Target, a DUF952 domain-containing protein from Chloroflexota: MIYHIVPKQVWQEQPSGQPYRHASLESEGFIHCTGTPPLLVRVANHFYGDVPGDFAILCIDEAKVQAPVQWEPVGEHEFPHIYGPLNLDAVMGVVAFPRNALGKFLLPPELTEE
Starting binder, an antibody Fv made of VH and VL: VH: QVQLVQSGAEVKKPGSSVKVSCKASGGSISDNPVSWVRQAPGQGLEWMGWILPDFGYTNYAQKFQGRVIITADESSNTAYMELNSLKSEDTAVYYCAKARYIIDVRTGHILSSVLDIWGQGTMVTVSS VL: DIVLTQTPLSLPVSLGDQASISCRSSQSLDDSNGNQVFHWYLQKPGQSPKLLIYKVSDRASGVPDRFSGSGSGTDFTLKISRVEAEDLGVYFCSQDRFMKSVTFGAGTKLELK

Computed backbone of the complex, before any changes:
Amino acid sequence: MIYHIVPKQVWQEQPSGQPYRHASLESEGFIHCTGTPPLLVRVANHFYGDVPGDFAILCIDEAKVQAPVQWEPVGEHEFPHIYGPLNLDAVMGVVAFPRNALGKFLLPPELTEE
Amino acid sequence: QVQLVQSGAEVKKPGSSVKVSCKASGGSISDNPVSWVRQAPGQGLEWMGWILPDFGYTNYAQKFQGRVIITADESSNTAYMELNSLKSEDTAVYYCAKARYIIDVRTGHILSSVLDIWGQGTMVTVSS
Amino acid sequence: DIVLTQTPLSLPVSLGDQASISCRSSQSLDDSNGNQVFHWYLQKPGQSPKLLIYKVSDRASGVPDRFSGSGSGTDFTLKISRVEAEDLGVYFCSQDRFMKSVTFGAGTKLELK
């Protein structure tokens, strides 16, 4: 299972039956994902901690992703990058990304074992 | 209000190394990227590289690849830049700068960063 | 690598003049969504650089509205409607793509005639 952070409204407005295309495909050539829920929380707080609004997590079965997936090092960690549009049948679930009163992202209860 | 305070001026001989420190106060060194930028006397700004302290990941400008080492120590709330094999053309003021991300909240796309908070600069003079 | 070319390198003015500084990029800085990763910094005499304008036209906190930025693609302009003494210094254009390199122009020195 790999994980992708997206604003809740962006996912709600995603056309059904169309592959998911994040803007990073054009600017960087790939969709950013994270390999574990604890690391995902760190990524969310680092990049989105000061951004208001609700976020969601796409839970993605890597084995079902049609585009190439490359695990690339960033410091001490490796991050999966999806090099193309994400086929929706690889999305096994969508989980709300909770924040506390200070806006800090918290580990969702649905992902506590990962 | 975050502030960045750098170590004092240094005079070095050619072939030696310098390590400049950049201590954050009023906030964490780790929560945003830290860039190092230098300015030779009478010249423009030259980006040397950045670090993501939360992840220990660095990216260096091609010109400095192999000579520059950028590190951070969360426990002391301090970033460092070390420049090796110094030459006279490395005489410059060295700045640290803490970035702020720019994101399109409607798409979740991180567009850019800007060098929002700058240290006071550290003069490094390389002379025989 | 992206190259930013500023013109002029020196801009002598009288106080109250309008000033205009240009910056040209070797590559387009537009994305398909109309976003640009282009910024301006001001370095006043004896000071560290400071962010002036980001995303082409958005003023940083505390920057007066006499400063305006414009442009797209490869061509960008900074204008000062009425130059004040506190505006003197060196203006740098910059590009900064997420998790990539940062590039600066050579600078434009705004100075009194």

The site on the target combines helix residues such as Glu26, Val43, His46 and Phe47, strand residues such as Val74 and Phe79, and loop residues such as His22 and Gly75. It is partly greasy and aromatic, partly polar. In the starting model, VH does most of the work through CDR-H2 and CDR-H3, while VL adds Ser32 and Phe98. Residues are numbered sequentially along each chain. Everything here is computed, not measured: the structures are predicted, and each effect is judged from the modelled interface. Each mutant is compared with the current lead, the best design so far.

Q: VH Phe55, in CDR-H2, lies against target Val43, His46, Phe47 and Phe79. Is the VH p.Phe55Ser variant a weaker or stronger partner for the target?
A: Weaker, the prediction says, so the starting design remains the current lead. The model doesn't place Ser55 firmly enough to read its new contacts. A likely reason is that serine is too small and polar to replace an aromatic ring on this greasy patch.

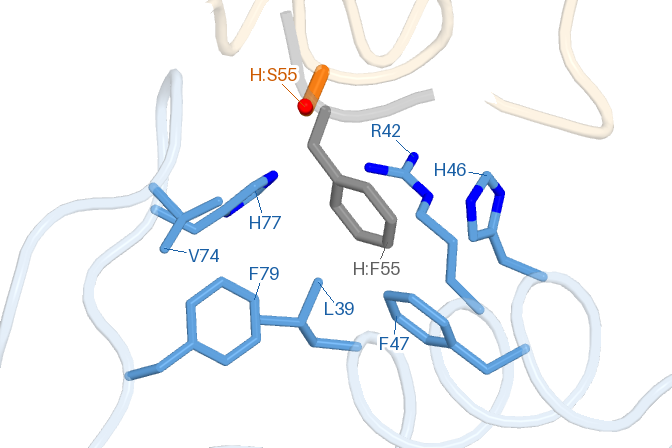
VH p.Phe55Ser laid onto the earlier design's pose, with the old side chain in gray, the new one in orange, and target residues including His46, Phe47 and Phe79 in blue. In every panel, a dashed line is a polar contact in that particular model; only those that persist from model to model count as bonds in the text.

Q: Next door in CDR-H2, VH Asp54 hydrogen-bonds to target His46 and rests against it. Tell me if VH p.Asp54Glu compromises binding.
A: It doesn't; it is predicted to strengthen it, and this mutant becomes the current lead. Glu54 stays against His46, though the hydrogen bond there is no longer seen. It gains a salt bridge with target Arg42, plus a hydrogen bond from its backbone to the same residue. Glutamate keeps the negative charge on a longer side chain, which probably helps it reach Arg42.

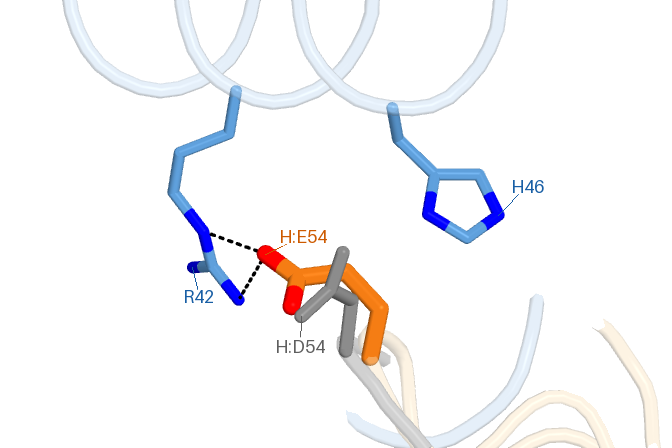
VH p.Asp54Glu beside target Arg42 and His46.

Q: VH Tyr57, also in CDR-H2, sits on target Val74 and Gly75. Does VH p.Tyr57His make this binder stickier to the target?
A: No, much less sticky by prediction, and the current lead stays. The model gives no reliable placement for His57, so the contacts can't explain the size of the drop.

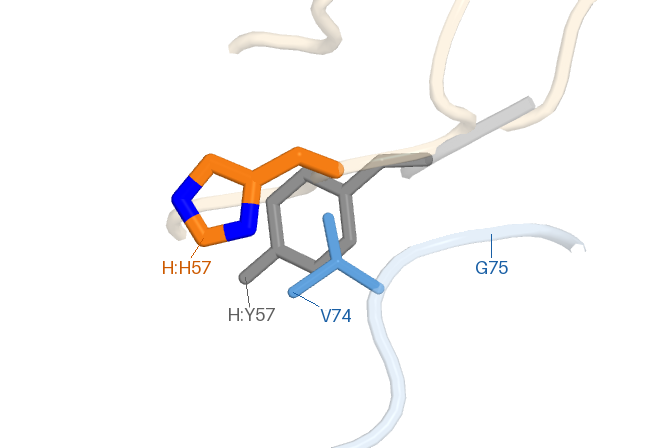
VH p.Tyr57His beside target Val74 and Gly75.

Q: VH Asn32, in CDR-H1, only grazes target His46. VH Gly108, in CDR-H3, hydrogen-bonds through its backbone to target Tyr48. Briefly: VH p.Asn32Gly + p.Gly108Ala and binding?
A: Improves it, by a large predicted margin, and the double mutant becomes the current lead. Ala108 keeps the backbone hydrogen bond and now also touches target Pro7 and Tyr48; Gly32 still only grazes His46. The small greasy methyl group of alanine may well contribute, but the two edits were never separated, so neither can claim the gain.

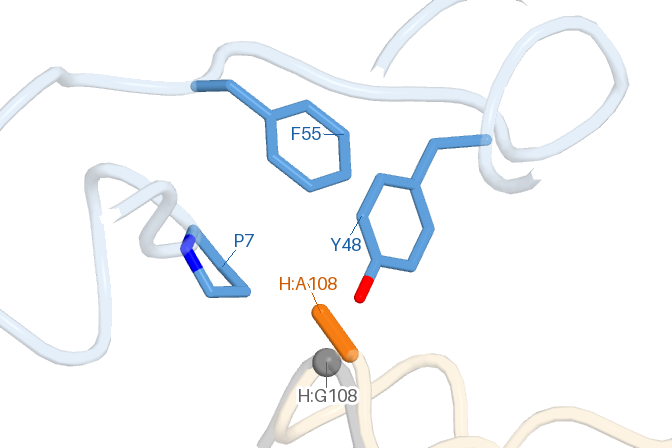
VH p.Gly108Ala beside target Pro7, Tyr48 and Phe55.

Q: VH Thr107, in CDR-H3, makes a hydrogen bond to target His22 through its backbone. Would VH p.Thr107Leu tighten or loosen the grip on the target?
A: Loosen it, according to the prediction; the current lead stands. Leu107 keeps the same backbone hydrogen bond, and no other contact change is seen, so the contacts leave the loss unexplained.

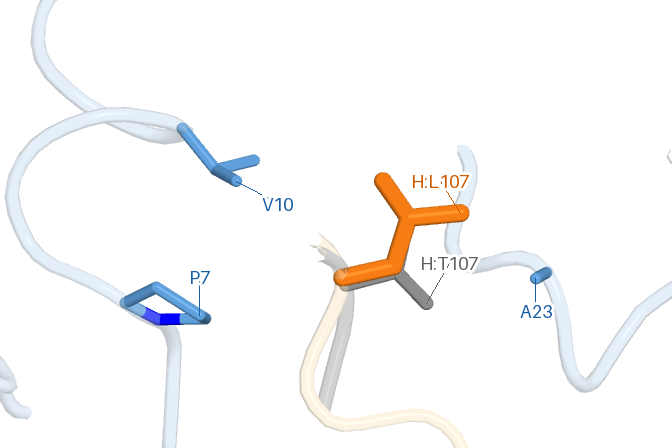
VH p.Thr107Leu beside target Pro7, Val10 and Ala23.

Q: VH Asp31, in CDR-H1, lightly meets target His46, and VH Gly56, in CDR-H2, lightly meets target Gly75. Is the VH p.Asp31Tyr + p.Gly56Arg variant a weaker or stronger partner for the target?
A: Weaker, it appears from the model, and the current lead is kept. Arg56 does form a salt bridge with target Glu76, and VL Phe98 gains contact with target Ser27. But Tyr31 finds no lasting contact, VH Leu52 leaves His46, and VH Phe55 loses both its packing on target His77 and a backbone-to-backbone hydrogen bond with Glu76. The new charge pair probably doesn't repay those losses.

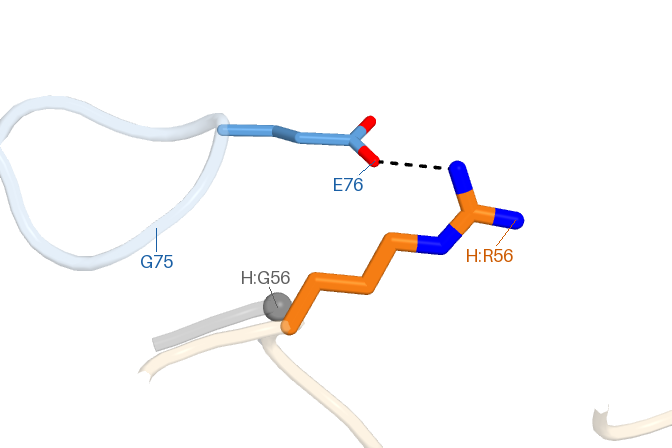
VH p.Gly56Arg beside target Gly75 and Glu76.

Q: VL Ser32, in CDR-L1, hydrogen-bonds to target Glu26. Tell me if VL p.Ser32Thr compromises binding.
A: No, binding is predicted to hold at about the same level, so the current lead doesn't change. Thr32 rests against Glu26, but the hydrogen bond is no longer seen. Threonine is a close relative of serine with one extra methyl group, so one modest contact may simply be traded for another.

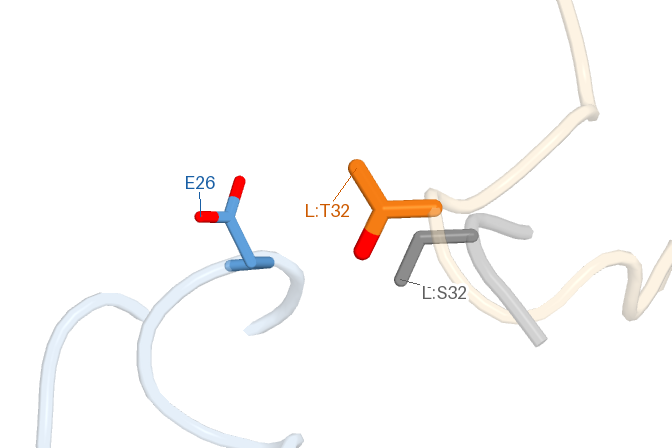
VL p.Ser32Thr beside target Glu26.

Q: In the current lead, VH Phe55 covers target Leu39, Val43, His46, Phe47, His77 and Phe79, and its backbone pairs with that of Glu76. VH Arg106, in CDR-H3, skims target Pro7 and Val10; VL Asn33, in CDR-L1, skims target Ala23. Does VH p.Phe55Trp + VH p.Arg106Lys + VL p.Asn33Ser make this binder stickier to the target?
A: No, less sticky by prediction, and the current lead stays in place. Trp55 picks up target Arg42 but gives up Phe47 and the backbone hydrogen bond, while VH Leu52 loses His46. Lys106 skims the same residues as before, and Ser33 has no steady contact. Tryptophan is aromatic too, but its larger bulk may suit this pocket less well; the other two edits could also play a part.

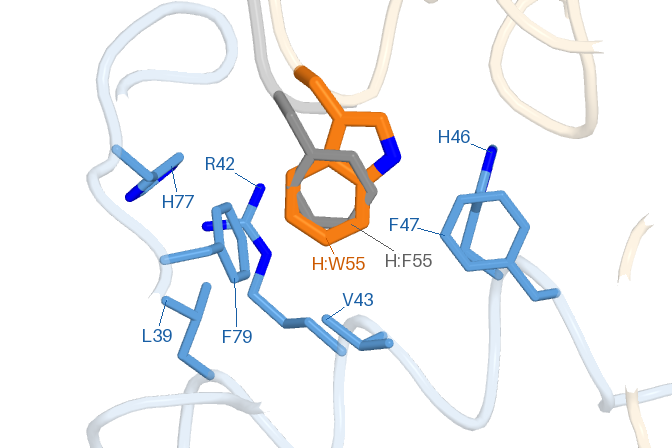
VH p.Phe55Trp beside target residues including Arg42, His46, Phe47 and Phe79.

Q: VH Gly32 still only brushes target His46, and VH Phe55 holds the broad set of contacts just described. Briefly: VH p.Gly32Gln + p.Phe55Leu and binding?
A: Impairs it, badly, in the prediction; the current lead survives. Leu55 retains the backbone hydrogen bond with target Glu76, but its packing shrinks to Phe79 alone. Gln32 brushes His46 much as glycine did. Leucine is greasy but smaller than phenylalanine and has no ring, which may be why so much cover is lost, although the edits were tested only together.

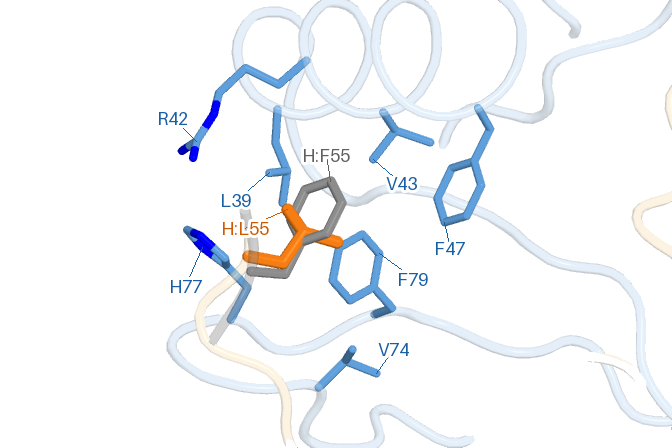
VH p.Phe55Leu beside target residues including Leu39, Val43, Phe47 and Phe79.

Q: VH Tyr101, in CDR-H3, hydrogen-bonds to target His46 and packs against both His46 and Phe47. VH Thr107 holds target His22 through its backbone. Would VH p.Tyr101Leu + p.Thr107Val tighten or loosen the grip on the target?
A: Loosen it, and by a lot, in the model's estimate; the current lead remains. Leu101 still meets Phe47 but loses His46 altogether, and VH Phe55 lets go of target Leu39. Val107 keeps its backbone hydrogen bond. Leucine has neither tyrosine's hydroxyl nor its ring, a plausible cause of the lost His46 contacts, though the pair can't be untangled.

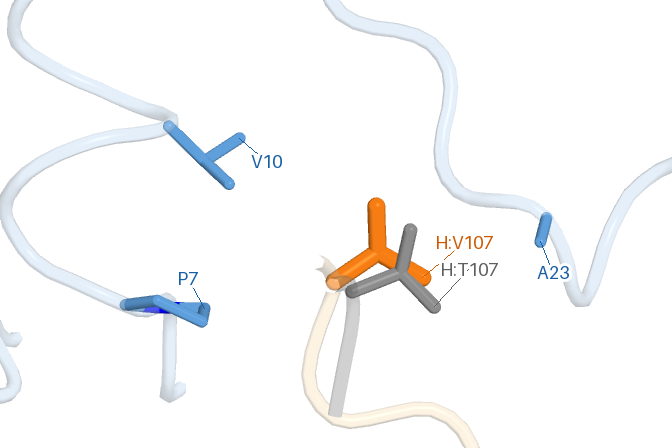
VH p.Thr107Val beside target Pro7, Val10 and Ala23.

Q: VH Tyr101 bridges target His46 and Phe47, VL Ser32 hydrogen-bonds to target Glu26, and VL Phe98, in CDR-L3, packs against target Phe47. Is the VH p.Tyr101Met + VL p.Ser32Asn + VL p.Phe98Leu variant a weaker or stronger partner for the target?
A: Much weaker, by prediction, and the current lead holds. Met101 keeps Phe47 but not His46. Asn32 rests on Glu26 without the hydrogen bond, and Leu98 shifts from Phe47 to target Ser27 and Glu28. VH Phe55 also loses His77, and VH Ile110 loses target Tyr48. Methionine, like leucine, can't supply a hydroxyl or a ring at position 101, but the blame may be shared among all three edits.

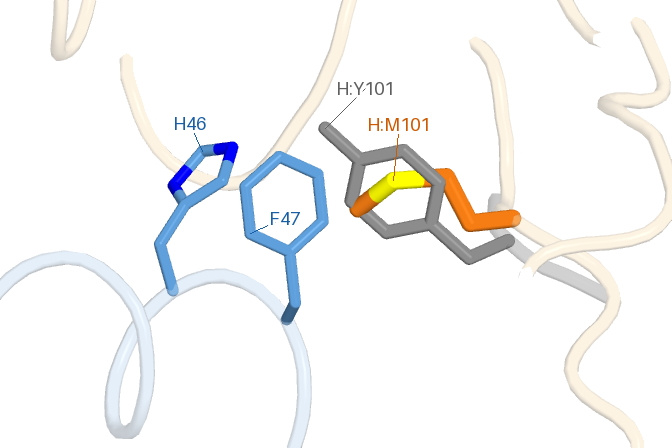
VH p.Tyr101Met beside target His46 and Phe47.

Q: VH Tyr57 covers target Val74 and Gly75, VH Val105, in CDR-H3, packs on target Val51, and VL Asn35, in CDR-L1, has no steady contact. Tell me if VH p.Tyr57His + VH p.Val105Pro + VL p.Asn35Gly compromises binding.
A: It doesn't; binding is predicted to improve, and this triple mutant becomes the current lead. His57 still covers Val74 and Gly75, and its side chain adds a hydrogen bond to the backbone of Gly75. Pro105 only skims Val51, Gly35 stays clear of the target, and VL Ser32 now packs on Glu26. Histidine's polar ring suits that added bond, yet the same edit alone, in an earlier lead, was predicted to be much worse. The gain therefore belongs to the combination.

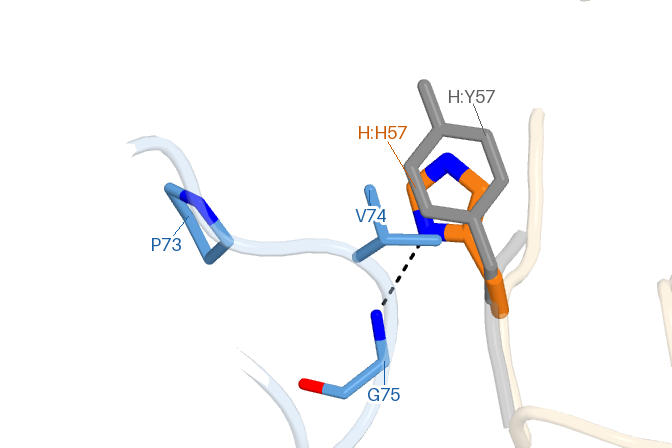
VH p.Tyr57His beside target Pro73, Val74 and Gly75.

Q: VH Ser30, in CDR-H1, lightly meets target His46. VH Ala108 packs on target Pro7, Tyr48 and Phe55 and hydrogen-bonds to Tyr48 through its backbone. VL Asn33 has no steady contact. Does VH p.Ser30Phe + VH p.Ala108Thr + VL p.Asn33Asp make this binder stickier to the target?
A: No, less sticky, the prediction suggests, so the current lead is retained. Thr108 repeats every contact of Ala108, Phe30 still meets His46 only lightly, and Asp33 reaches nothing steadily. The contacts therefore don't show where the loss comes from.

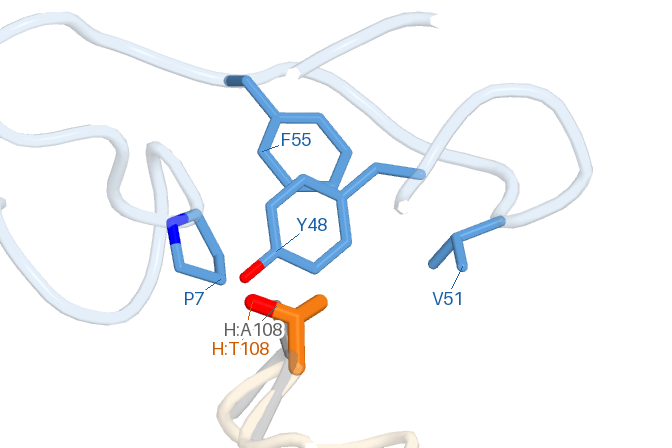
VH p.Ala108Thr beside target Pro7, Tyr48, Val51 and Phe55.

Q: In the current lead, VH Thr107 makes only light contact with target Pro7, Val10 and His22, and VL Phe38, in CDR-L1, has no steady contact. Briefly: VH p.Thr107Ile + VL p.Phe38Leu and binding?
A: Impairs it, by prediction, and the current lead stays. Ile107 gains a backbone hydrogen bond to His22, VL Phe98 reaches target Ser27, and the side chain of VL Lys100 hydrogen-bonds to Ser27's backbone. Leu38 remains out of contact. Meanwhile VH Leu52 loses His46, and VH His57 loses both its packing and its hydrogen bond on Gly75. Those CDR-H2 losses may outweigh the gains.

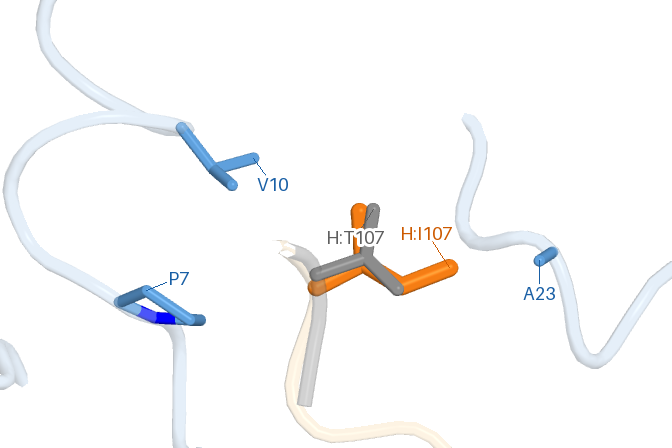
VH p.Thr107Ile beside target Pro7, Val10 and Ala23.

Q: VH Ala99, in CDR-H3, has no steady contact with the target. Would VH p.Ala99Glu tighten or loosen the grip on the target?
A: Neither, likely: the prediction is about even, and the current lead doesn't change. Glu99 also stays out of contact, which fits the flat result, although VH Ile103 loses its packing on target Tyr48.

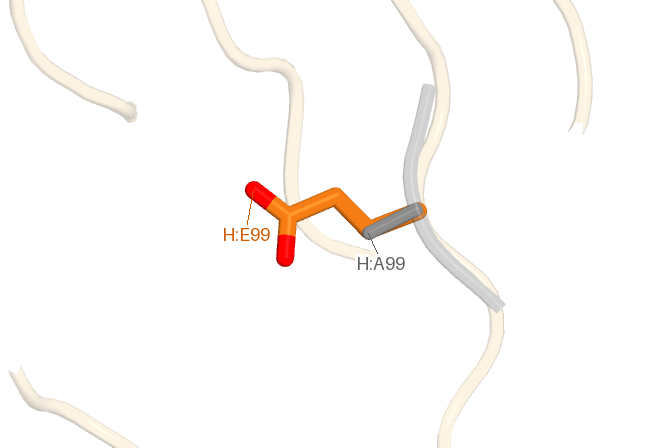
VH p.Ala99Glu, with no target residue close enough to be drawn.

Q: VH His57 packs on target Val74 and Gly75 and hydrogen-bonds to the backbone of Gly75, VH Thr107 lightly meets Pro7, Val10 and His22, and VL Phe98 packs on Phe47. Is the VH p.His57Gly + VH p.Thr107Ile + VL p.Phe98Ile variant a weaker or stronger partner for the target?
A: Apparently neither; it is predicted to be about equal, and the current lead is kept. Gly57 only skims Val74 and Gly75, and Ile98 only skims Glu28. VH Phe55 loses Phe47 and VH Ile110 loses Tyr48, while Ile107 gains a backbone hydrogen bond to His22. That single gain hardly seems to balance the losses, so the contacts don't fully explain the even result.

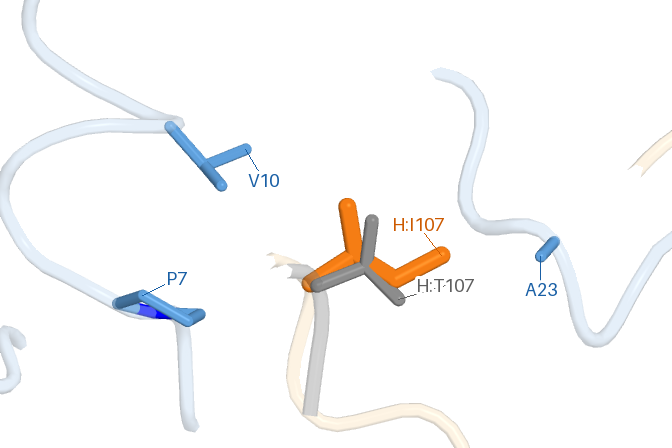
VH p.Thr107Ile beside target Pro7, Val10 and Ala23.

Q: Which design ends up as the overall best?
A: The mutant that brought in VH His57, VH Pro105 and VL Gly35, on top of VH Glu54, Gly32 and Ala108. It is predicted to bind far better than the starting design.
Final design, VH and VL: VH: QVQLVQSGAEVKKPGSSVKVSCKASGGSISDGPVSWVRQAPGQGLEWMGWILPEFGHTNYAQKFQGRVIITADESSNTAYMELNSLKSEDTAVYYCAKARYIIDPRTAHILSSVLDIWGQGTMVTVSS VL: DIVLTQTPLSLPVSLGDQASISCRSSQSLDDSNGGQVFHWYLQKPGQSPKLLIYKVSDRASGVPDRFSGSGSGTDFTLKISRVEAEDLGVYFCSQDRFMKSVTFGAGTKLELK

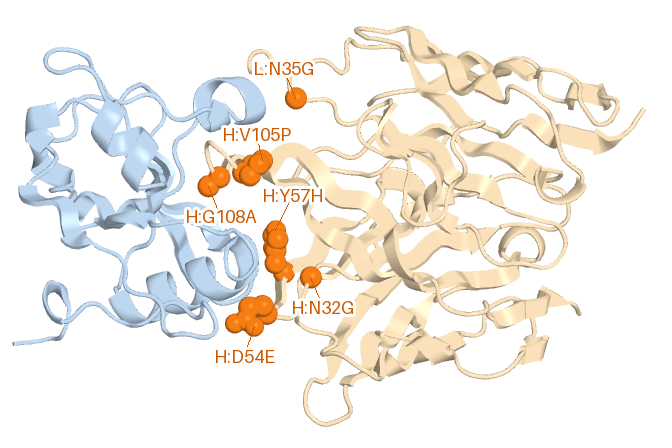
The whole final complex, with the target in pale blue, the binder in pale orange, and the side chains that differ from the start as orange spheres.

Q: What does this target want from a binder?
A: The predictions favor an aromatic anchor at VH 55. Phenylalanine covers the patch around Val43, His46, Phe47 and Phe79; serine alone is weaker, and tryptophan and leucine are weaker in company. They also favor tyrosine at VH 101, where it can both pack on His46 and hydrogen-bond to it; leucine and methionine appear only in much weaker combinations. At VH 54 they favor a negative charge with the reach of glutamate, to meet Arg42, and this is the one gain seen from a single edit.

Other positions call for more caution. Alanine at VH 108 looks favorable and threonine less so, but both came with other edits. VH 57 depends on its surroundings: histidine is harmful in one lead and part of a gain in another, and glycine sits in an even combination. At VH 107, no replacement for threonine comes out ahead. VL 32 tolerates threonine. What the predictions advise against is shrinking the aromatic anchors, or adding a charge at the rim, as with arginine at VH 56, if the central packing may loosen in return.